# Substitutions in a nanobody against archaeal ribonuclease P protein component 1

Target, ribonuclease P protein component 1 from Archaea: MITPHNILRHELIGLKVEIVSSPNKSLVGIKGRVVDETRNMLFIETEKKVVKIPKALAVFLFHLDNCKVKVDGRLLIGRPEERLKKKIKPLYPY

Starting nanobody, numbered sequentially along the chain: QVQLVESGGGLVQAGGSLRLSCAASGSISSFDFMGWYRQAPGKQRELVAAIISDGQIFYADSVKGRFTLSRDNAKNTVYLQMNSLKPEDTAVYYCNVIDDNDYWGQGTQVTVSS

Predicted starting complex, target first:
């Protein structure tokens, strides 16, 4: 079960997501479902197309079963198996 | 354990330049993210510039063309060259490094007067 406390070490494919902040303002408001990820990129299926987003450029709002969690994408760099060793503090529901 | 030491902040006139440095006291050879954030009074902390492990460099739209991020491979040091400074660049600038842990510096004040 994915939670705010384990999301940094969990695979992201299938999650509903929205970009809520970015240094590149054209990225803000992109929303959809994660369909793939690489070490540095998140692939989000929007209503029109799949967009390729550098993890480092965005703060993501992930929709979980019972809550939402805001994640700075710099913390998501790495594939899920590489993130298992992360020692970063737990995140909190948004 | 990694400690980040920022330097290079100060008071400067609009149009001037500053160079910020962030030196790491430990080994960070396998970093995911190294970069600079800034926070002005009453505003949220924002990303200014960053380098990721594959060497790609990203800049905020507000600083693109004026700021240059660079890295000294031999010294675990990241630099931010800030040119054509504007009063809206006034903020505390923070260094951030991520490997297995999320490390932050204490911040250095940059003040740009008109």
């Amino acid at each position: 079960m994915i939670t705010p406390h384990n999301i940094l070490r969990h695979e992201l494919i299938g999650l509903k997501v929205e970009i809520v902040s970015s240094p590149n303002k054209s990225l803000v408001g992109i929303k959809g479902r994660v369909v793939d990820e690489t070490r540095n990129m998140l692939f989000i299926e929007t209503e029109k197309k799949v967009v390729k987003i550098p993890k480092a450029l965005a703060v993501f709002l992930f929709h979980l079963d019972n809550c939402k969690v805001k994640v700075d994408g710099r913390l998501l760099i790495g594939r899920p198996e590489e993130r298992l060793k992360k020692k970063i503090k737990p995140l909190y529901p948004y | 354990q990694v400690q980040l030491v920022e330097s290079g902040g100060g008071l400067v006139q609009a149009g001037g330049s500053l160079r910020l440095s962030c030196a790491a006291s430990g080994s960070i050879s396998s970093f995911d993210f190294m970069g600079w954030y800034r926070q002005a009074p009453g505003k949220q902390r924002e990303l200014v510039a960053a380098i990721i492990s594959d060497g790609q460099i990203f800049y905020a739209d507000s600083v693109k063309g004026r700021f240059t991020l660079s890295r000294d491979n031999a010294k675990n040091t990241v630099y931010l060259q800030m040119n054509s400074l504007k009063p809206e660049d006034t903020a505390v600038y923070y260094c951030n490094v991520i490997d297995d842990n999320d490390y932050w510096g204490q911040g250095t004040q940059v003040t740009v007067s008109s």

Every structure and binding outcome here came from computation, and none from measurement.

## Design 1

The binder received p.Asp32Arg/p.Phe58Ala/p.Asp102Asn. Asp32 in CDR1 had formed salt bridges with target Arg39 and Lys86, and Asp102 in CDR3 with target Arg74. Phe58 in CDR2 had rested on target Pro54, Ala56 and Leu57.

The design was predicted to bind far worse than the start, and no reliable pose emerged. Losing two acids that faced basic residues, plus an aromatic ring, probably removed too much support.

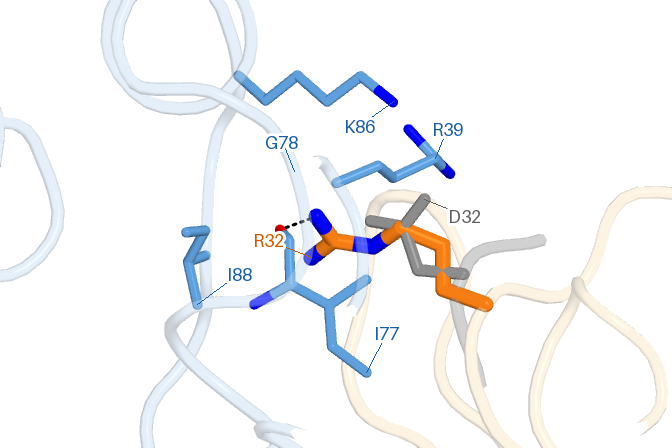
Position 32 in p.Asp32Arg near target Arg39 and Lys86, with the old side chain gray, the new one orange and target residues blue. Throughout, dashed lines are the polar contacts of just the one model drawn; the text counts only contacts that most of the models share.

## Design 2

Next came p.Asp32Trp/p.Gln56Ile/p.Ile98Phe. Besides its salt bridges, Asp32 had touched target Ile77. Gln56 in CDR2 had no consistent partner, while Ile98 in CDR3 lay against target Arg74.

By the score, this was far inferior to the start, with no trustworthy placement. Tryptophan could not replace the charge pairing, and the two new rings may have crowded the interface.

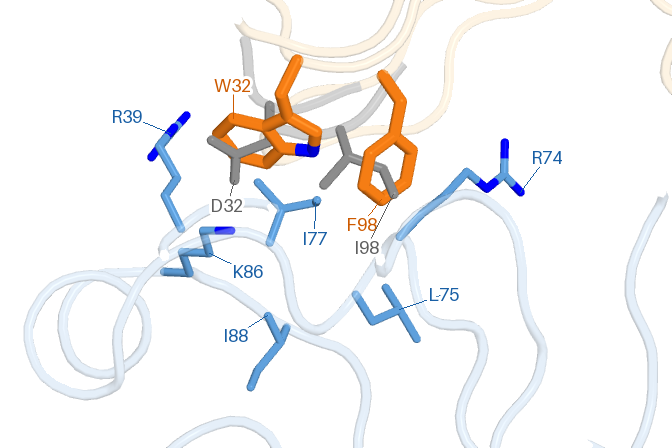
Substitutions p.Asp32Trp/p.Ile98Phe with target Arg39, Arg74 and Lys86.

## Design 3

In p.Ser53Arg/p.Ile98Leu/p.Asp100Asn, CDR2 gave up Ser53, which had hydrogen-bonded to target Arg39. In CDR3, Ile98 had contacted target Arg74, while Asp100 had touched target Lys85 and shared a backbone hydrogen bond with target Lys87.

The result was predicted to bind far better and became the running best. Leu98 reached target Leu75 as well as Arg74, so moving the side chain's branch point may have improved the hydrophobic fit. Asn100 kept both earlier contacts, neither of which required a charge. Arg53 lay against target Arg39 despite their shared positive charge. No substitution could be credited individually.

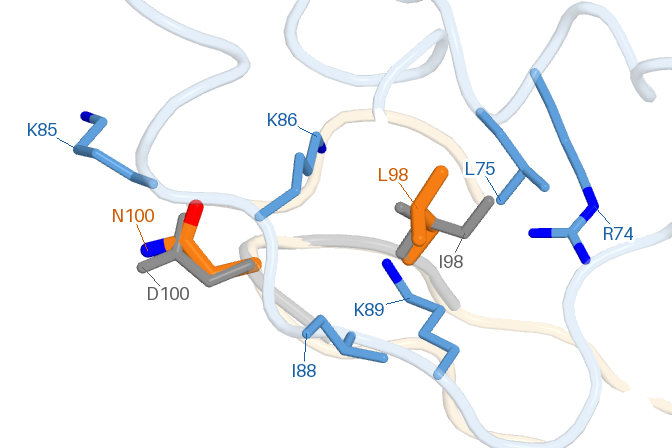
Substitutions p.Ile98Leu/p.Asp100Asn with target Arg74, Leu75 and Lys85.

## Design 4

The pair p.Arg53Tyr/p.Asp54His altered neighboring CDR2 residues. Arg53 had sat against target Arg39, and Asp54 had hydrogen-bonded to target Asn40.

Predicted binding was far worse than for the running best, and the pose was uncertain. Two adjacent rings may have fitted this loop poorly, even though a like-charge pairing was removed.

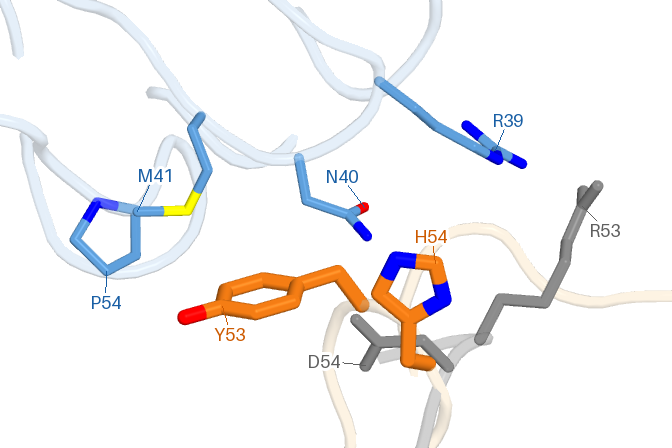
Substitutions p.Arg53Tyr/p.Asp54His overlaid on the earlier pose, with target Arg39 and Asn40.

## Design 5

With p.Arg53Gln/p.Asp102Gln, neutral amides replaced the binder's arginine beside target Arg39 and its aspartate paired with target Arg74.

This design proved far inferior to the running best by the score and could not be placed reliably. Glutamine can form hydrogen bonds but not salt bridges, making the lost pairing with target Arg74 a plausible cause.

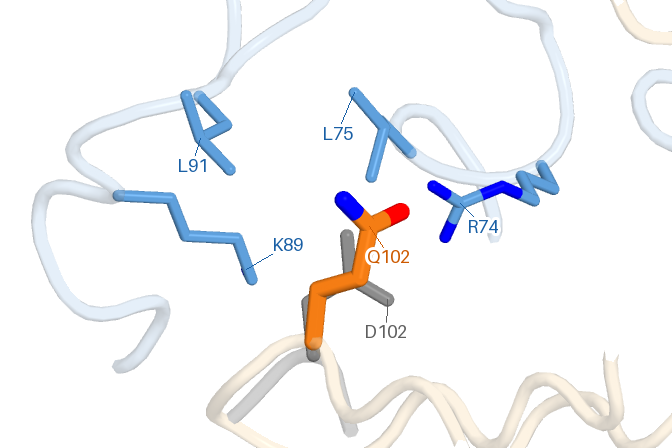
Substitution p.Asp102Gln overlaid on the earlier pose, with target Arg74 and Leu75.

## Design 6

The substitutions were p.Met34Leu/p.Asp54Thr. Met34 in CDR1 had made no lasting target contact, whereas Asp54 had hydrogen-bonded to target Asn40.

Superior by the score, this became the running best, with Design 3's changes retained. Leu34 also lacked a steady partner, Thr54 only grazed target Asn40, and binder framework residue Tyr37 lost its hydrogen bond to target Asp72. The contacts did not explain the gain.

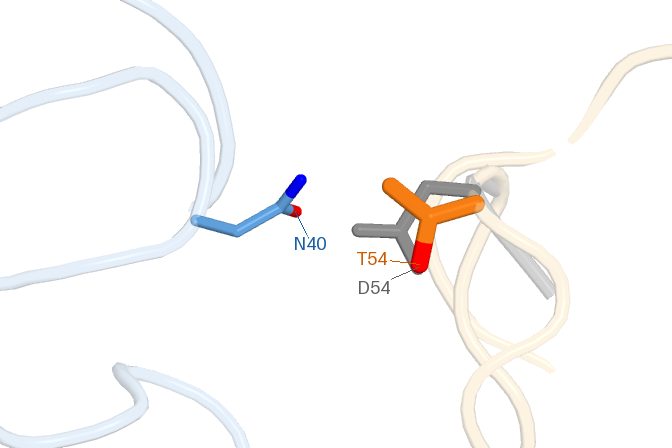
Substitution p.Asp54Thr beside target Asn40.

## Design 7

Two aliphatic residues became aromatic in p.Ile52Phe/p.Leu98Phe. Ile52 in CDR2 had leaned on target Asn40, and Leu98 on target Arg74 and Leu75.

The variant was expected to bind far worse than the running best, and it lacked a dependable pose. Phenylalanine preserved hydrophobicity, but its rigid bulk may not have suited one or both sites.

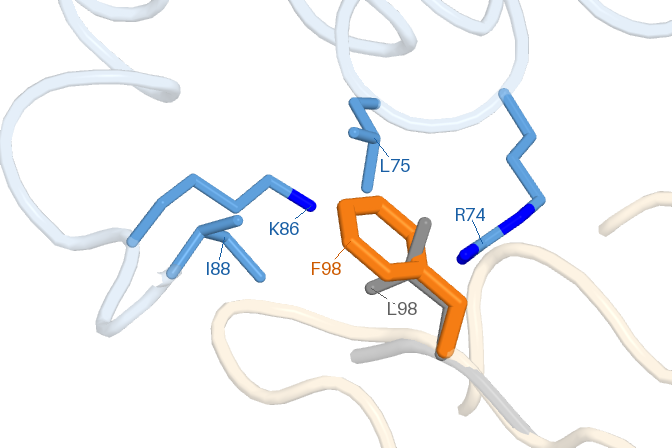
Substitution p.Leu98Phe overlaid on the earlier pose, with target Arg74 and Leu75.

## Design 8

In p.Arg53Ser/p.Leu98Glu, the residue beside target Arg39 reverted to serine, and an acid replaced the leucine touching target Arg74 and Leu75.

The score marked this as far inferior to the running best. The binder adopted another pose, in which Ser53 had no consistent contact and Glu98 hydrogen-bonded to target Thr38 and Asn40. Glutamate did not pair with target Arg74, suggesting that the original site favored nonpolar packing.

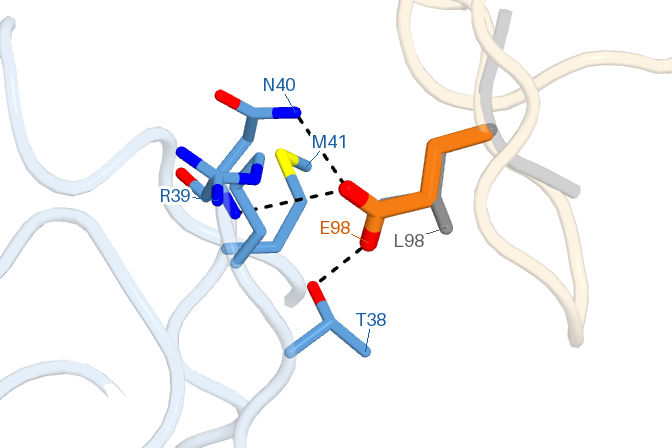
Substitution p.Leu98Glu with target Thr38 and Asn40, the old binder overlaid on the new pose.

## Design 9

Both residues changed in p.Asp32Trp/p.Asp99Glu had engaged target Lys86: Asp32 through a salt bridge, and Asp99 in CDR3 through a backbone hydrogen bond.

Binding was predicted to be far worse than for the running best, with no clear pose. Glutamate kept the charge at position 99, so the loss of Asp32's salt bridges seemed the likelier cause.

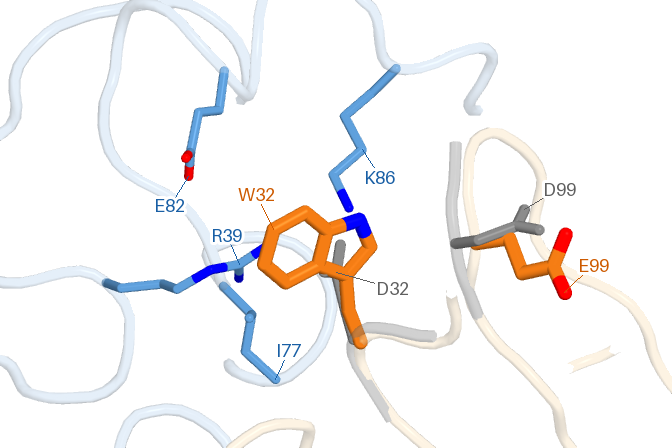
Substitutions p.Asp32Trp/p.Asp99Glu overlaid on the earlier pose, with target Arg39 and Lys86.

## Design 10

Smaller residues entered with p.Asp32Gly/p.Arg53Ser. Asp32 had paired with target Arg39 and Lys86, and Arg53 had sat close to that same arginine.

This was far inferior to the running best by the score, and its placement was unreliable. Glycine added no bulk, suggesting that the missing acid, more than crowding, linked the results at position 32.

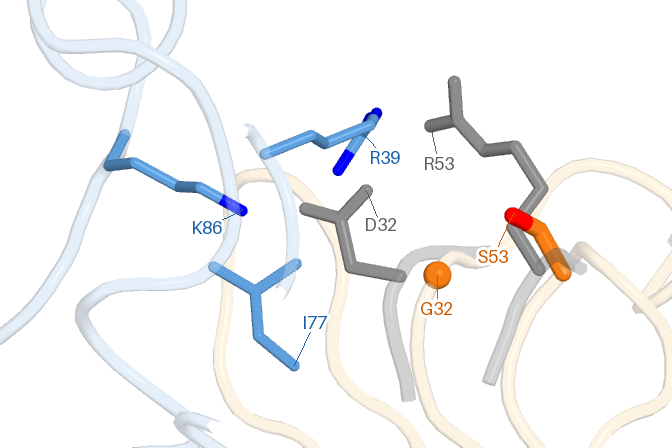
Substitutions p.Asp32Gly/p.Arg53Ser overlaid on the earlier pose, with target Arg39 and Lys86.

## Design 11

The changes p.Phe58Ile/p.Leu98Ile affected two hydrophobic contacts. Phe58 had covered target Pro54, Ala56 and Leu57, while Leu98 had met target Arg74 and Leu75.

The model predicted far worse binding than for the running best. The binder shifted, placing Ile58 on target Pro4, Cys67 and Val69, and Ile98 on target His5. Since Ile98 had been compatible with the starting pose, losing the broad Phe58 ring more likely drove the move.

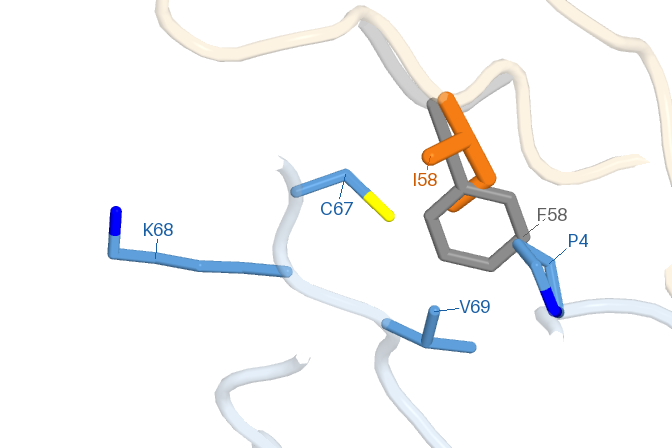
Substitution p.Phe58Ile with target Pro4, Cys67 and Val69, the old binder overlaid on the new pose.

## Design 12

All three CDRs changed in p.Phe33Tyr/p.Arg53Tyr/p.Asp102Gln. Phe33 in CDR1 had nestled against target Ala56, Arg74 and Ile77. Arg53 had neighbored target Arg39, and Asp102 had paired with target Arg74.

Against the running best, the design was far inferior by the score and gave no credible pose. It again sacrificed a salt bridge, so the effect of Tyr33's added hydroxyl remained unclear.

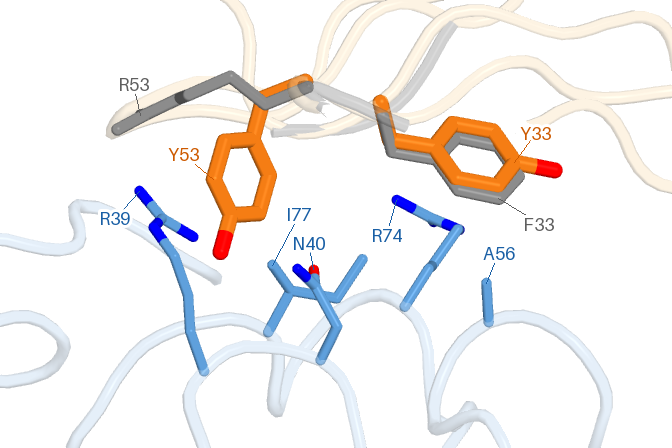
Substitutions p.Phe33Tyr/p.Arg53Tyr overlaid on the earlier pose, with target Arg39, Ala56 and Ile77.

## Design 13

The set p.Phe33Pro/p.Arg53Ser/p.Asn100Gly replaced the ring on target Ala56, Arg74 and Ile77, the arginine near target Arg39, and the asparagine touching target Lys85 and Lys87.

It was predicted to bind far worse than the running best, and no convincing complex formed. Proline restricts a backbone and glycine loosens it, so altered loop shapes may have compounded the lost packing.

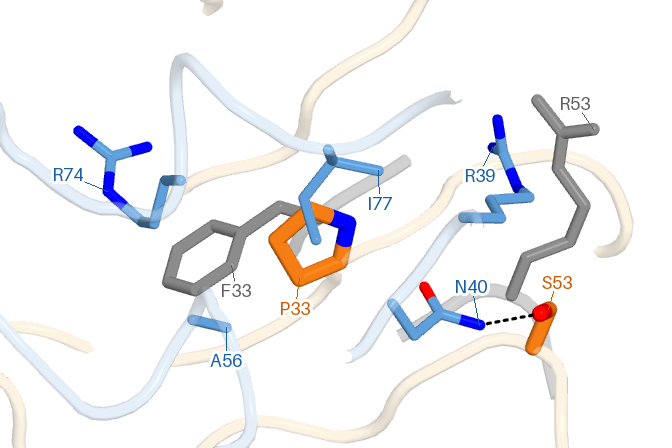
Substitutions p.Phe33Pro/p.Arg53Ser with target Arg39, Ala56 and Ile77.

## Design 14

Only CDR3 changed in p.Leu98Val/p.Asn100Ser/p.Asn101Leu. Leu98 had touched target Arg74 and Leu75, Asn100 target Lys85 and Lys87, and Asn101 target Lys87.

By the score it was far inferior to the running best, with the pose unresolved. Valine may have been too short to reach target Leu75, and the other changes may have disturbed the loop's backbone hydrogen bonds.

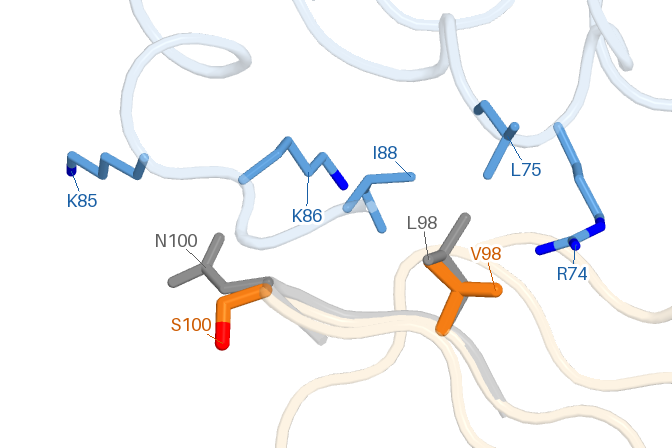
Substitutions p.Leu98Val/p.Asn100Ser overlaid on the earlier pose, with target Arg74, Leu75 and Lys85.

## Design 15

Charges entered CDR3 through p.Leu98Lys/p.Asn100Asp. Leu98 had rested on target Arg74 and Leu75, and Asn100 had run alongside target Lys85 and Lys87.

The prediction was for far worse binding than the running best, without a secure pose. Asp100 had made the same contacts as asparagine in the start, so suspicion fell on Lys98, which would bring positive charge toward target Arg74.

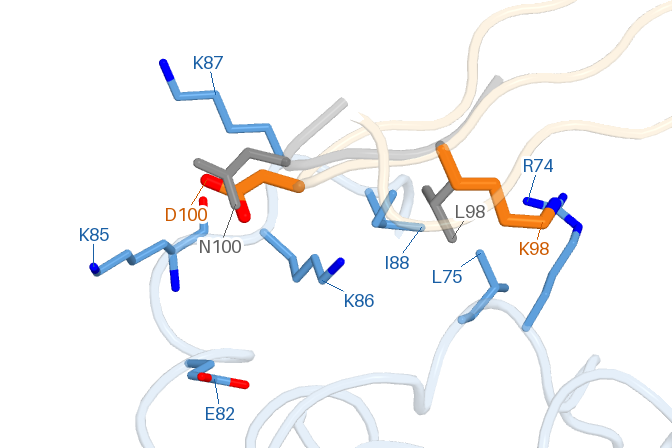
Substitutions p.Leu98Lys/p.Asn100Asp overlaid on the earlier pose, with target Arg74, Lys85 and Lys87.

## Design 16

Three nonpolar residues changed in p.Phe33Gln/p.Ile52Leu/p.Leu98Tyr. Phe33 had contacted target Ala56, Arg74 and Ile77, Ile52 target Asn40, and Leu98 target Arg74 and Leu75.

The variant came out far inferior to the running best by the score and could not be positioned with confidence. A polar residue at 33 and a ring at 98 may both have spoiled packing around target Arg74.

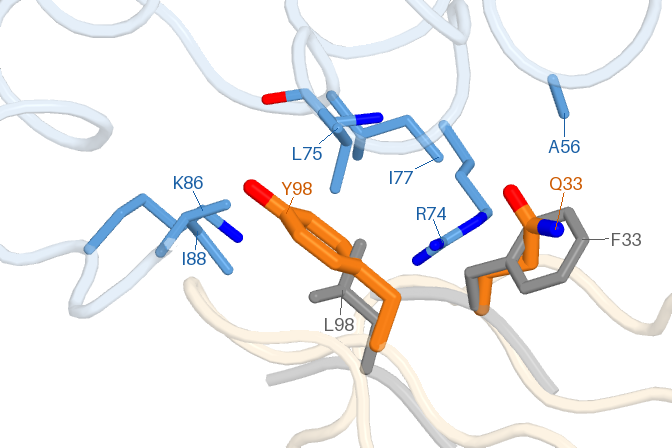
Substitutions p.Phe33Gln/p.Leu98Tyr overlaid on the earlier pose, with target Ala56, Arg74 and Leu75.

## Design 17

In p.Asp32Phe/p.Thr54Ile/p.Phe58Arg, Asp32 had paired with target Arg39 and Lys86, Thr54 had brushed target Asn40, and Phe58 had covered target Pro54, Ala56 and Leu57.

Far worse binding than the running best was predicted, and the pose was indeterminate. The chemistry was probably mismatched twice, with a nonpolar ring facing basic residues and a charge facing a hydrophobic patch.

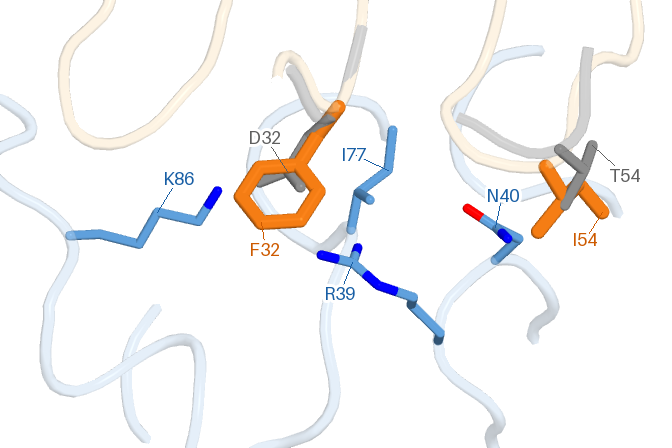
Substitutions p.Asp32Phe/p.Thr54Ile overlaid on the earlier pose, with target Arg39, Asn40 and Lys86.

## What the predictions favored

Design 6 was the overall best, carrying p.Met34Leu/p.Ser53Arg/p.Asp54Thr/p.Ile98Leu/p.Asp100Asn. It was predicted to bind far better than the start, with moderate confidence in its interface.

Final nanobody: QVQLVESGGGLVQAGGSLRLSCAASGSISSFDFLGWYRQAPGKQRELVAAIIRTGQIFYADSVKGRFTLSRDNAKNTVYLQMNSLKPEDTAVYYCNVLDNNDYWGQGTQVTVSS

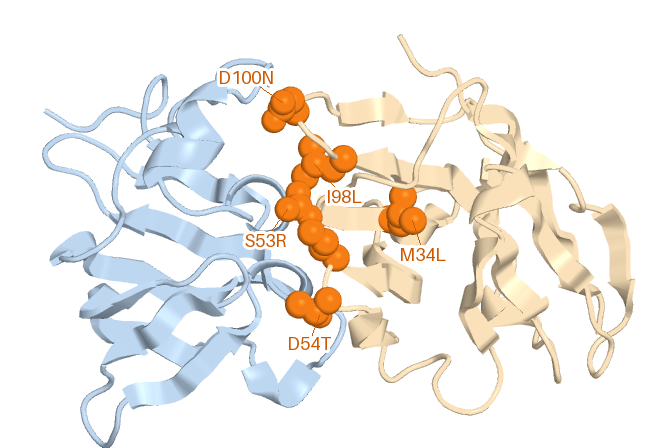
The final complex, with the target pale blue, the binder pale orange and side chains differing from the start as orange spheres.

Because substitutions always came in groups, preferences at single positions remained inferences. The predictions favored acids at binder positions 32 and 102, facing target Arg39, Lys86 and Arg74. They favored phenylalanine at 33 and 58 over the target's nonpolar surface around Ala56, isoleucine at 52 against target Asn40, and leucine at 98 against target Arg74 and Leu75.

Binder residues 99 to 101 followed target Lys85 to Lys87, partly through backbone hydrogen bonds, and position 100 needed no charge. The binder's framework contributed Tyr37 at target Arg74, and Leu47, Ala60 and Asp61 around target Pro23. Arg53 stayed in the best design despite the neighboring like charge, although its own benefit was never isolated.

The predictions argued against removing either salt-bridging acid, replacing either phenylalanine, or putting an aromatic, charged or shorter side chain at position 98.